Substitutions in a minibinder against a phage head closure protein

The target was a phage head closure protein from Liquorilactobacillus.

Target sequence: MATKYTPSQMAKTADFGSVKSVQNKFSKAYIPTFVKQFTLHYAPVKRTLTQTIMLAETTLADSKIIAVRHNPKLEESMKVQIGKDTYSIEDISIDETNEYITYDFVTISKVKKGGA

Starting binder sequence: SYYKKMLRKLRFKIKIAKIIIRVLRKRLARAIAAGTEESRKEVEKLERQLAAIQAELERLEREFDEVERLANQ

A model of the two together, with the target as the first chain:
Amino acid sequence: MATKYTPSQMAKTADFGSVKSVQNKFSKAYIPTFVKQFTLHYAPVKRTLTQTIMLAETTLADSKIIAVRHNPKLEESMKVQIGKDTYSIEDISIDETNEYITYDFVTISKVKKGGA
Amino acid sequence: SYYKKMLRKLRFKIKIAKIIIRVLRKRLARAIAAGTEESRKEVEKLERQLAAIQAELERLEREFDEVERLANQ
């Protein structure tokens, strides 16, 4: 049984890149700034109620799994930006169960203090 | 069919459980390497959570095998 996502299930986007020290145009200070390399459409991956309860009081409660179309440029060292939030990548799991479309399951956790 | 829907749902639940186990194992390795008093408590917590998810994975795999057997009758 292969993983399937429709285009409407993958309507949201996430930016992938790195955080670099960049001089702010207005303040002239160097600040951590997200520098995008590419954008991918993603679907949120739901955990079961049982899985959620088992993790309820862990640091994994602050993490999420997203599904994207396979992209060989993905690396665990990258940062992910969704809206105003920046995340670190903890795991990339390739799903090869579909003969024609390969998905990557990317586990991300929120970065505190300036998005680095 | 009914059995194909059940197997698809179980296969997905199994896949997610395996991802959670991978992430917990990575966090466990980092906590062990840190070697602090706080990390020792984190190790114990992660080991309990890992055991719980592994037990859930085993239950899901048994359910998958049983449903697969029924589908092939």
């Amino acid at each position: 049984m292969a993983t399937k996502y429709t285009p409407s299930q993958m309507a949201k986007t996430a930016d992938f890149g790195s955080v670099k020290s960049v001089q702010n145009k207005f303040s002239k200070a160097y600040i951590p700034t997200f520098v995008k390399q590419f954008t991918l459409h993603y679907a949120p991956v739901k955990r079961t109620l049982t899985q959620t309860i088992m993790l309820a009081e862990t640091t994994l409660a602050d993490s999420k799994i997203i599904a994207v179309r396979h992209n060989p440029k993905l690396e665990e060292s990258m940062k992910v930006q969704i809206g105003k939030d920046t995340y670190s990548i903890e795991d990339i799991s390739i799903d090869e169960t579909n003969e024609y479309i390969t998905y990557d399951f990317v586990t991300i956790s929120k970065v505190k203090k300036g998005g680095a | 069919s009914y059995y194909k829907k059940m197997l698809r749902k179980l296969r997905f639940k199994i896949k997610i459980a395996k991802i959670i186990i991978r992430v917990l194992r990575k966090r466990l390795a980092r906590a062990i390497a840190a070697g602090t008093e706080e990390s020792r408590k984190e190790v114990e917590k992660l080991e309990r959570q890992l055991a719980a998810i592994q037990a859930e994975l085993e239950r899901l795999e048994r359910e998958f095998d049983e449903v697969e057997r029924l589908a092939n009758q």

All structures and binding effects described here are computational predictions, not measurements.

1. Leu7Ile + Phe12Leu ranked worse than the starting design. Both positions lay in the binder's first helix. Phe12 had rested against target Val45 and Phe105, whereas the smaller leucine reached only Phe105. Position 7 grazed target Met1 with either side chain. The lost hydrophobic contact may have mattered, but neither substitution was tested alone.

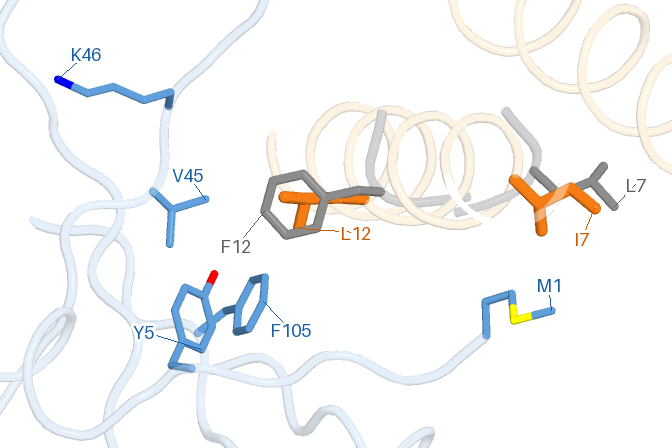
Phe12Leu and Leu7Ile near target Met1, Val45 and Phe105, with old side chains gray, new ones orange and target residues blue. These views use one predicted model apiece and draw its polar contacts as dashes; the discussion ignores those that don't recur across predictions.

2. Lys15Arg + Ile20Asn came out ahead in the prediction and became the running best. Arg15 kept the lysine's salt bridge to target Asp95 and added hydrogen bonds to target Ser93 and the Tyr103 backbone. Asn20 traded contact with target Gln51 and Leu55 for a hydrogen bond to Arg47, while binder Ile16 gained contact with target Arg47, Ile65 and Phe105. Any of these could have contributed.

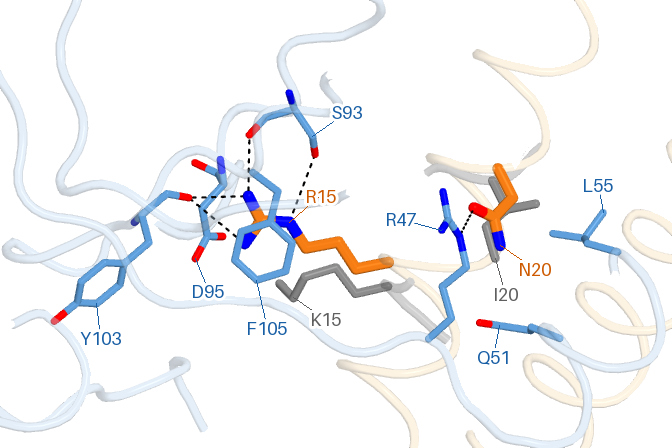
Lys15Arg and Ile20Asn with target Arg47, Gln51, Leu55, Ser93 and Asp95.

3. With Lys4Glu + Asn20Leu + Gln49Ala, predicted affinity rose, and this mutant was carried forward. Leu20 gave up the hydrogen bond but nestled against target Gln51, Leu55 and Ile65, a largely nonpolar patch suited to an aliphatic side chain. In the second helix, Ala49 met target Met54, whereas the glutamine had met Thr58. Position 4 made no lasting contact either way, so positions 20 and 49 were the likelier contributors.

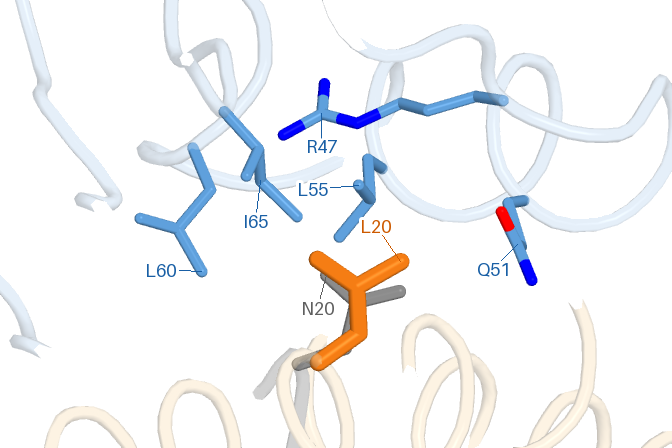
Asn20Leu among target Arg47, Gln51, Leu55 and Ile65.

4. Ala17Gln + Ala49Gln + Glu56Tyr ranked far worse than the running best. Gln17 formed a hydrogen bond to target Gln51, and Gln49 left target Met54 to bond with the backbone of Glu57 and Thr59. Tyr56 lay against target Thr50 and Met54, forfeiting the glutamate's hydrogen bonds to Thr48 and Gln51. Binder Leu20 and Leu24 also lost contacts, suggesting that the larger side chains disturbed the hydrophobic fit.

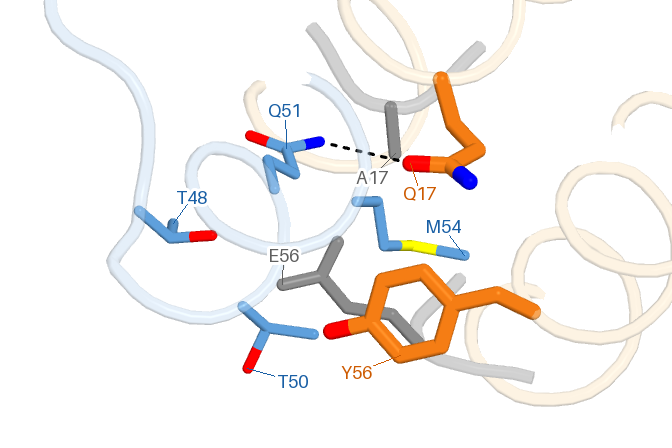
Glu56Tyr and Ala17Gln beside target Thr48, Thr50, Gln51 and Met54.

5. Arg15Val + Arg22Thr left predicted affinity essentially unchanged and was not adopted. Val15 retained only the contact with target Phe105, losing the hydrogen bonds and the salt bridge to Asp95. Thr22 could not replace the arginine's salt bridge to target Asp91. These ion pairs therefore appeared dispensable, perhaps because water competes well for charged groups at a protein surface.

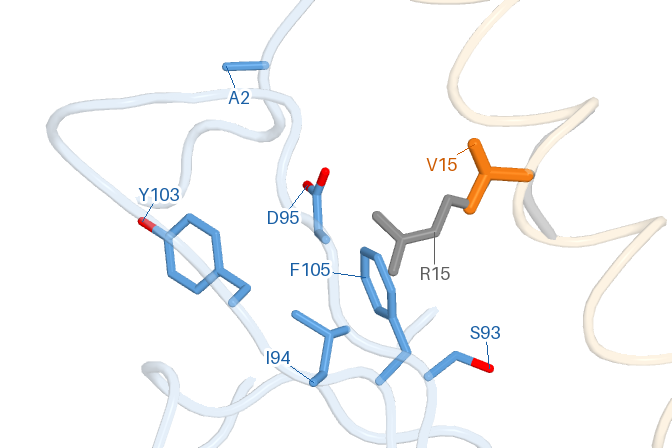
Arg15Val next to target Ser93, Asp95 and Phe105.

6. The predicted effect of Arg27Gly + Glu42Met + Glu56Asp was negative. Arg27 had hydrogen-bonded to target Thr59, touched Leu60 and paired with Glu90; glycine did none of this and also tends to destabilize helices. Met42 stayed against target Thr58 and Thr59 without the glutamate's hydrogen bonds. The shorter Asp56 no longer bonded to target Thr48 or Gln51. Each was a plausible cost.

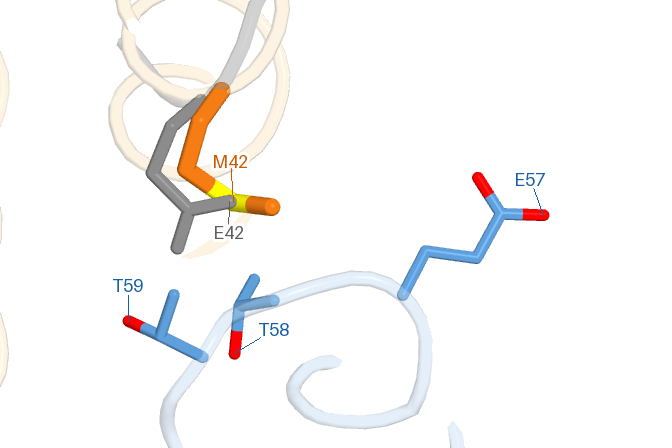
Glu42Met alongside target Glu57, Thr58 and Thr59.

7. Glu42Asp + Ala52Gly + Glu58Arg ranked level with the running best, which was retained. Asp42 lost the hydrogen bonds to target Thr59, Gly52 only brushed target Thr50 and Met54, and binder position 58 stayed off the interface. The bonds from Glu42 thus seemed to contribute little, although new contacts elsewhere, including one from binder Arg27 to target Ser109, may have compensated.

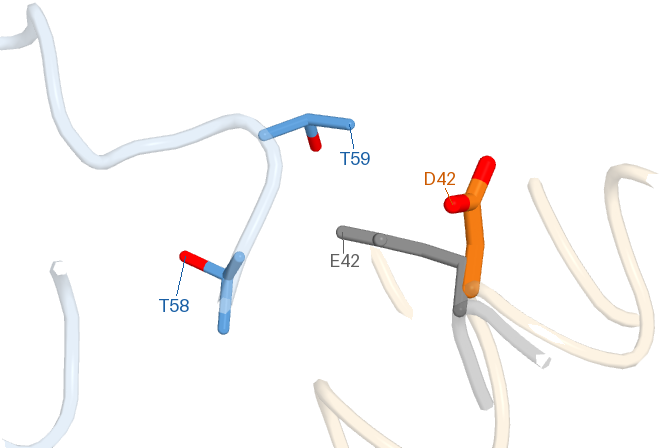
Glu42Asp near target Thr58 and Thr59.

8. Predicted affinity fell sharply with Ala17Arg + Val23Leu + Ala49Leu. Val23 had fitted among target Leu60, Asp91 and Thr107, but leucine touched only Thr107. Leu49 reached target Leu55 as well as Met54, while binder Leu20 and Leu24 both lost Leu55. Arg17 made only glancing contact with target Thr48 and Gln51. As in mutant 4, added bulk may have pushed the first helix off its hydrophobic patch.

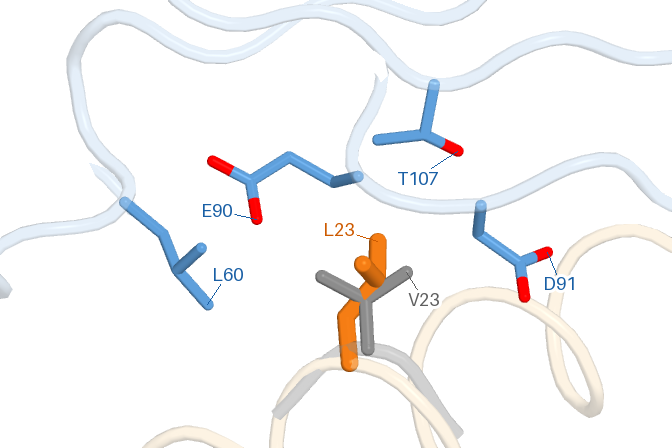
Val23Leu among target Leu60, Glu90, Asp91 and Thr107.

9. Glu42Asn + Arg48His made no appreciable difference to the prediction and was not kept. Asn42, like aspartate, lost the hydrogen bonds to target Thr59. His48 exchanged a salt bridge with target Glu57 for a hydrogen bond to the same residue and contact with Met54. This part of the second helix appeared tolerant of different polar side chains.

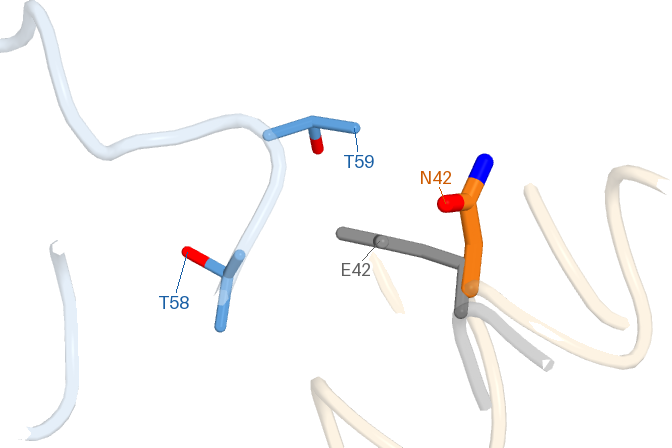
Glu42Asn beside target Thr58 and Thr59.

10. Lys26Arg + Arg30Glu + Glu56Val came out behind in the prediction. Arg26 preserved the lysine's salt bridges to target Glu76 and Asp91. Glu30, however, lost the salt bridge to target Glu90 and brought negative charge toward an acidic patch. Val56 could not hydrogen-bond to target Thr48 or Gln51. The contacts pointed to positions 30 and 56 without distinguishing between them.

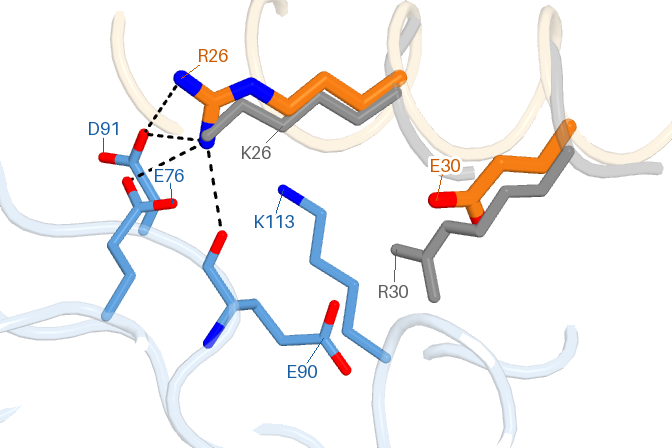
Lys26Arg and Arg30Glu with target Glu76, Glu90 and Asp91.

11. For Phe12Leu + Arg15Met + Leu60Phe, predicted affinity increased, giving a new running best. Met15 lay against target Asp95 and Phe105 without the arginine's polar bonds. Phe60, in the second helix, reached target Thr48, which the leucine had not steadily contacted, and binder Leu7 and Arg8 gained contacts at the target's N-terminus. Leu12 again lost target Val45, so that loss was not always prohibitive. The added nonpolar contact may have helped, but no substitution could be credited individually.

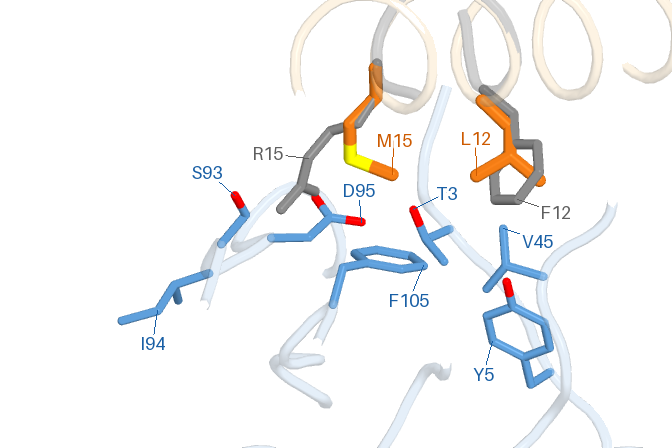
Arg15Met and Phe12Leu near target Val45, Ser93, Asp95 and Phe105.

12. Leu7Pro + Leu12Tyr + Arg27Leu ranked worse than the new running best. Pro7 lost target Met1 and probably distorted the first helix, as proline lacks a backbone hydrogen-bond donor. Tyr12 kept target Phe105 and added a hydrogen bond to Tyr5. Leu27 retained target Leu60 but lost the bonds to Thr59, Glu90 and Ser109, consistent with a need for arginine's polar end, as in mutant 6.

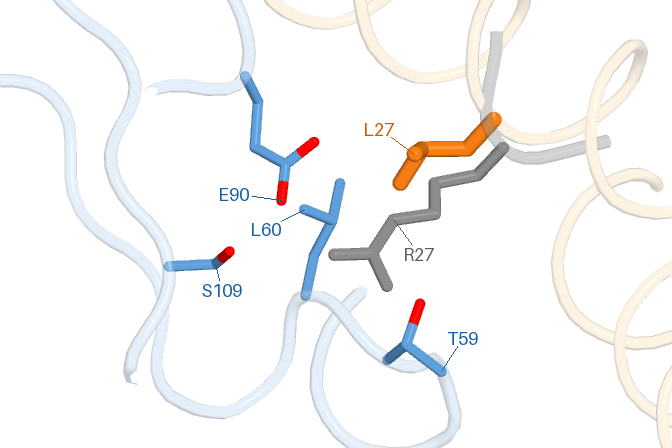
Arg27Leu with target Thr59, Leu60, Glu90 and Ser109.

13. With Ile16Arg + Ala17Gly + Lys45Ala, predicted affinity decreased. Ile16 had sat against target Val45, Ile65 and Phe105. Arginine kept Val45 and bonded to the Lys46 backbone but abandoned the other hydrophobic partners, and neighboring binder Leu12 and Leu20 lost contacts too. Positions 17 and 45 kept their contacts with target Gln51 and Glu57, respectively. A charge in the nonpolar cluster was the likeliest cause, although glycine may also have weakened the helix.

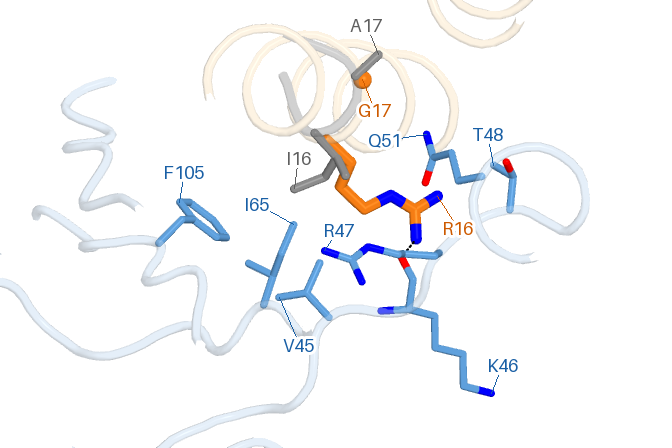
Ile16Arg and Ala17Gly near target Val45, Lys46, Gln51, Ile65 and Phe105.

14. Glu4Arg + Glu42Asp + Ala49Glu came out far behind in the prediction. Arg4 leaned on target Met1, and Asp42 lost contact with the target. Glu49 touched target Thr58 instead of Met54, while binder Ile16 lost target Ile65 and Phe105. Because Asp42 had been tolerated in mutant 7, suspicion fell on position 49, where every mutant that enlarged the alanine had ranked far worse.

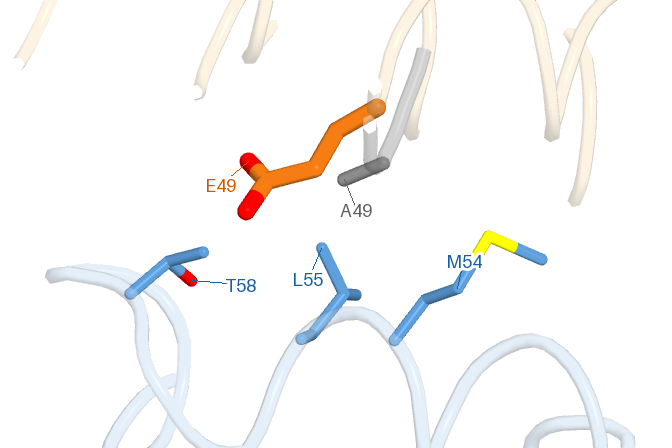
Ala49Glu beside target Met54, Leu55 and Thr58.

15. The predicted effect of Leu7Gln + Leu20Ile + Val23Thr was neutral, and the running best stood. Gln7 still touched target Met1. Ile20 kept the leucine's partners and added target Arg47. Thr23 retained only target Leu60, yet this was tolerated, perhaps because threonine, unlike leucine, matches valine's size and branching.

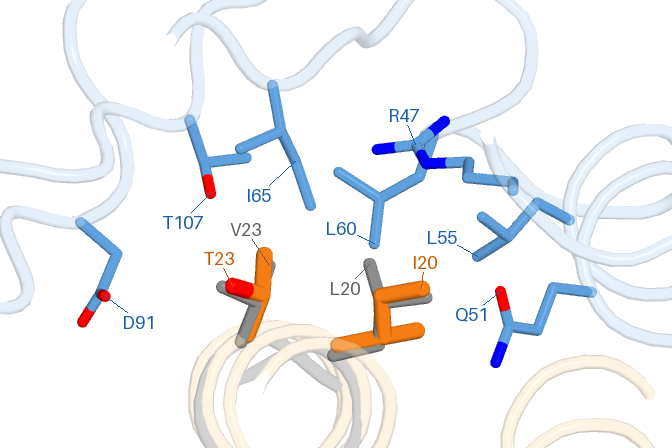
Leu20Ile and Val23Thr among target Arg47, Gln51, Leu55, Leu60 and Ile65.

16. Predicted affinity fell with Ile19Met + Lys26Arg + Phe60Lys. Met19 kept target Ser93 and Phe105 and also reached Asp91. Arg26 held its salt bridge to target Asp91 but lost that to Glu76, and Lys60 lost the phenylalanine's contact with target Thr48. Either loss could have contributed, as could the separation of binder Ile16 from target Ile65.

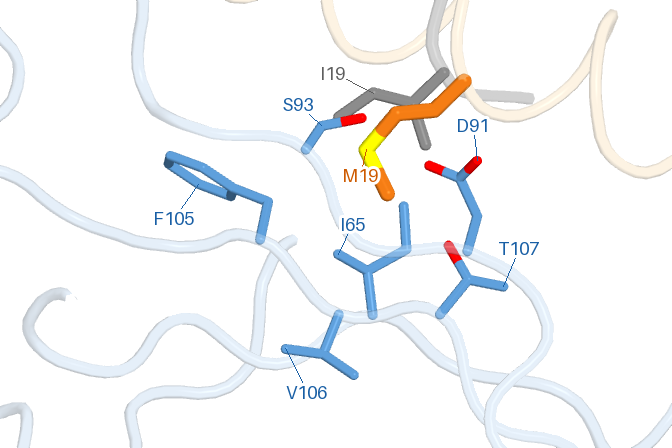
Ile19Met with target Asp91, Ser93 and Phe105.

Mutant 11 was the best design overall and ranked far better than the start, with a confidently predicted interface. It carried Lys4Glu + Phe12Leu + Lys15Met + Ile20Leu + Gln49Ala + Leu60Phe.

Final binder sequence: SYYEKMLRKLRLKIMIAKILIRVLRKRLARAIAAGTEESRKEVEKLERALAAIQAELERFEREFDEVERLANQ

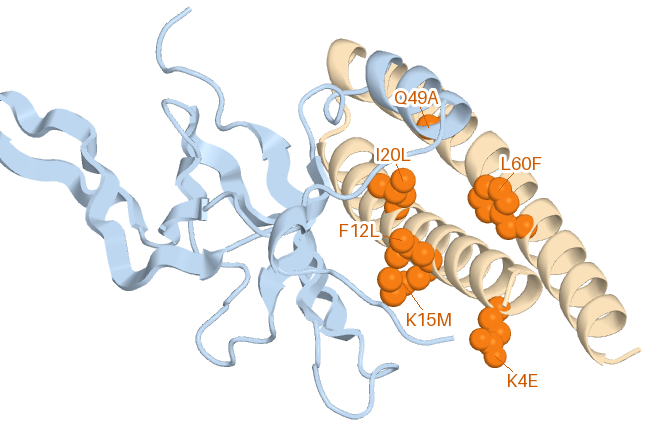
The final complex, with the target pale blue, the binder pale orange and side chains that differ from the start as orange spheres.

For this target, the predictions favored a nonpolar face on the binder's first helix: Leu12, Met15, Ile16 and Ile19 around target Phe105, leucine or isoleucine at 20 against target Leu55 and Ile65, and a small branched residue at 23 with Leu24 against target Leu60. Beside these, they favored Lys26, Arg27 and Arg30 facing the acidic patch of target Glu76, Glu90 and Asp91. On the second helix, they favored alanine at 49 against target Met54, glutamate at 56 bonding to target Thr48 and Gln51, and phenylalanine at 60. Binder positions 15, 22, 42 and 48 tolerated the loss of salt bridges or hydrogen bonds.

Although substitutions were only tested in combination, the predictions argued against added bulk at binder positions 17, 23 and 49, charge at 16, an acidic residue at 30, replacement of Arg27 or Glu56, and proline or glycine in the first helix.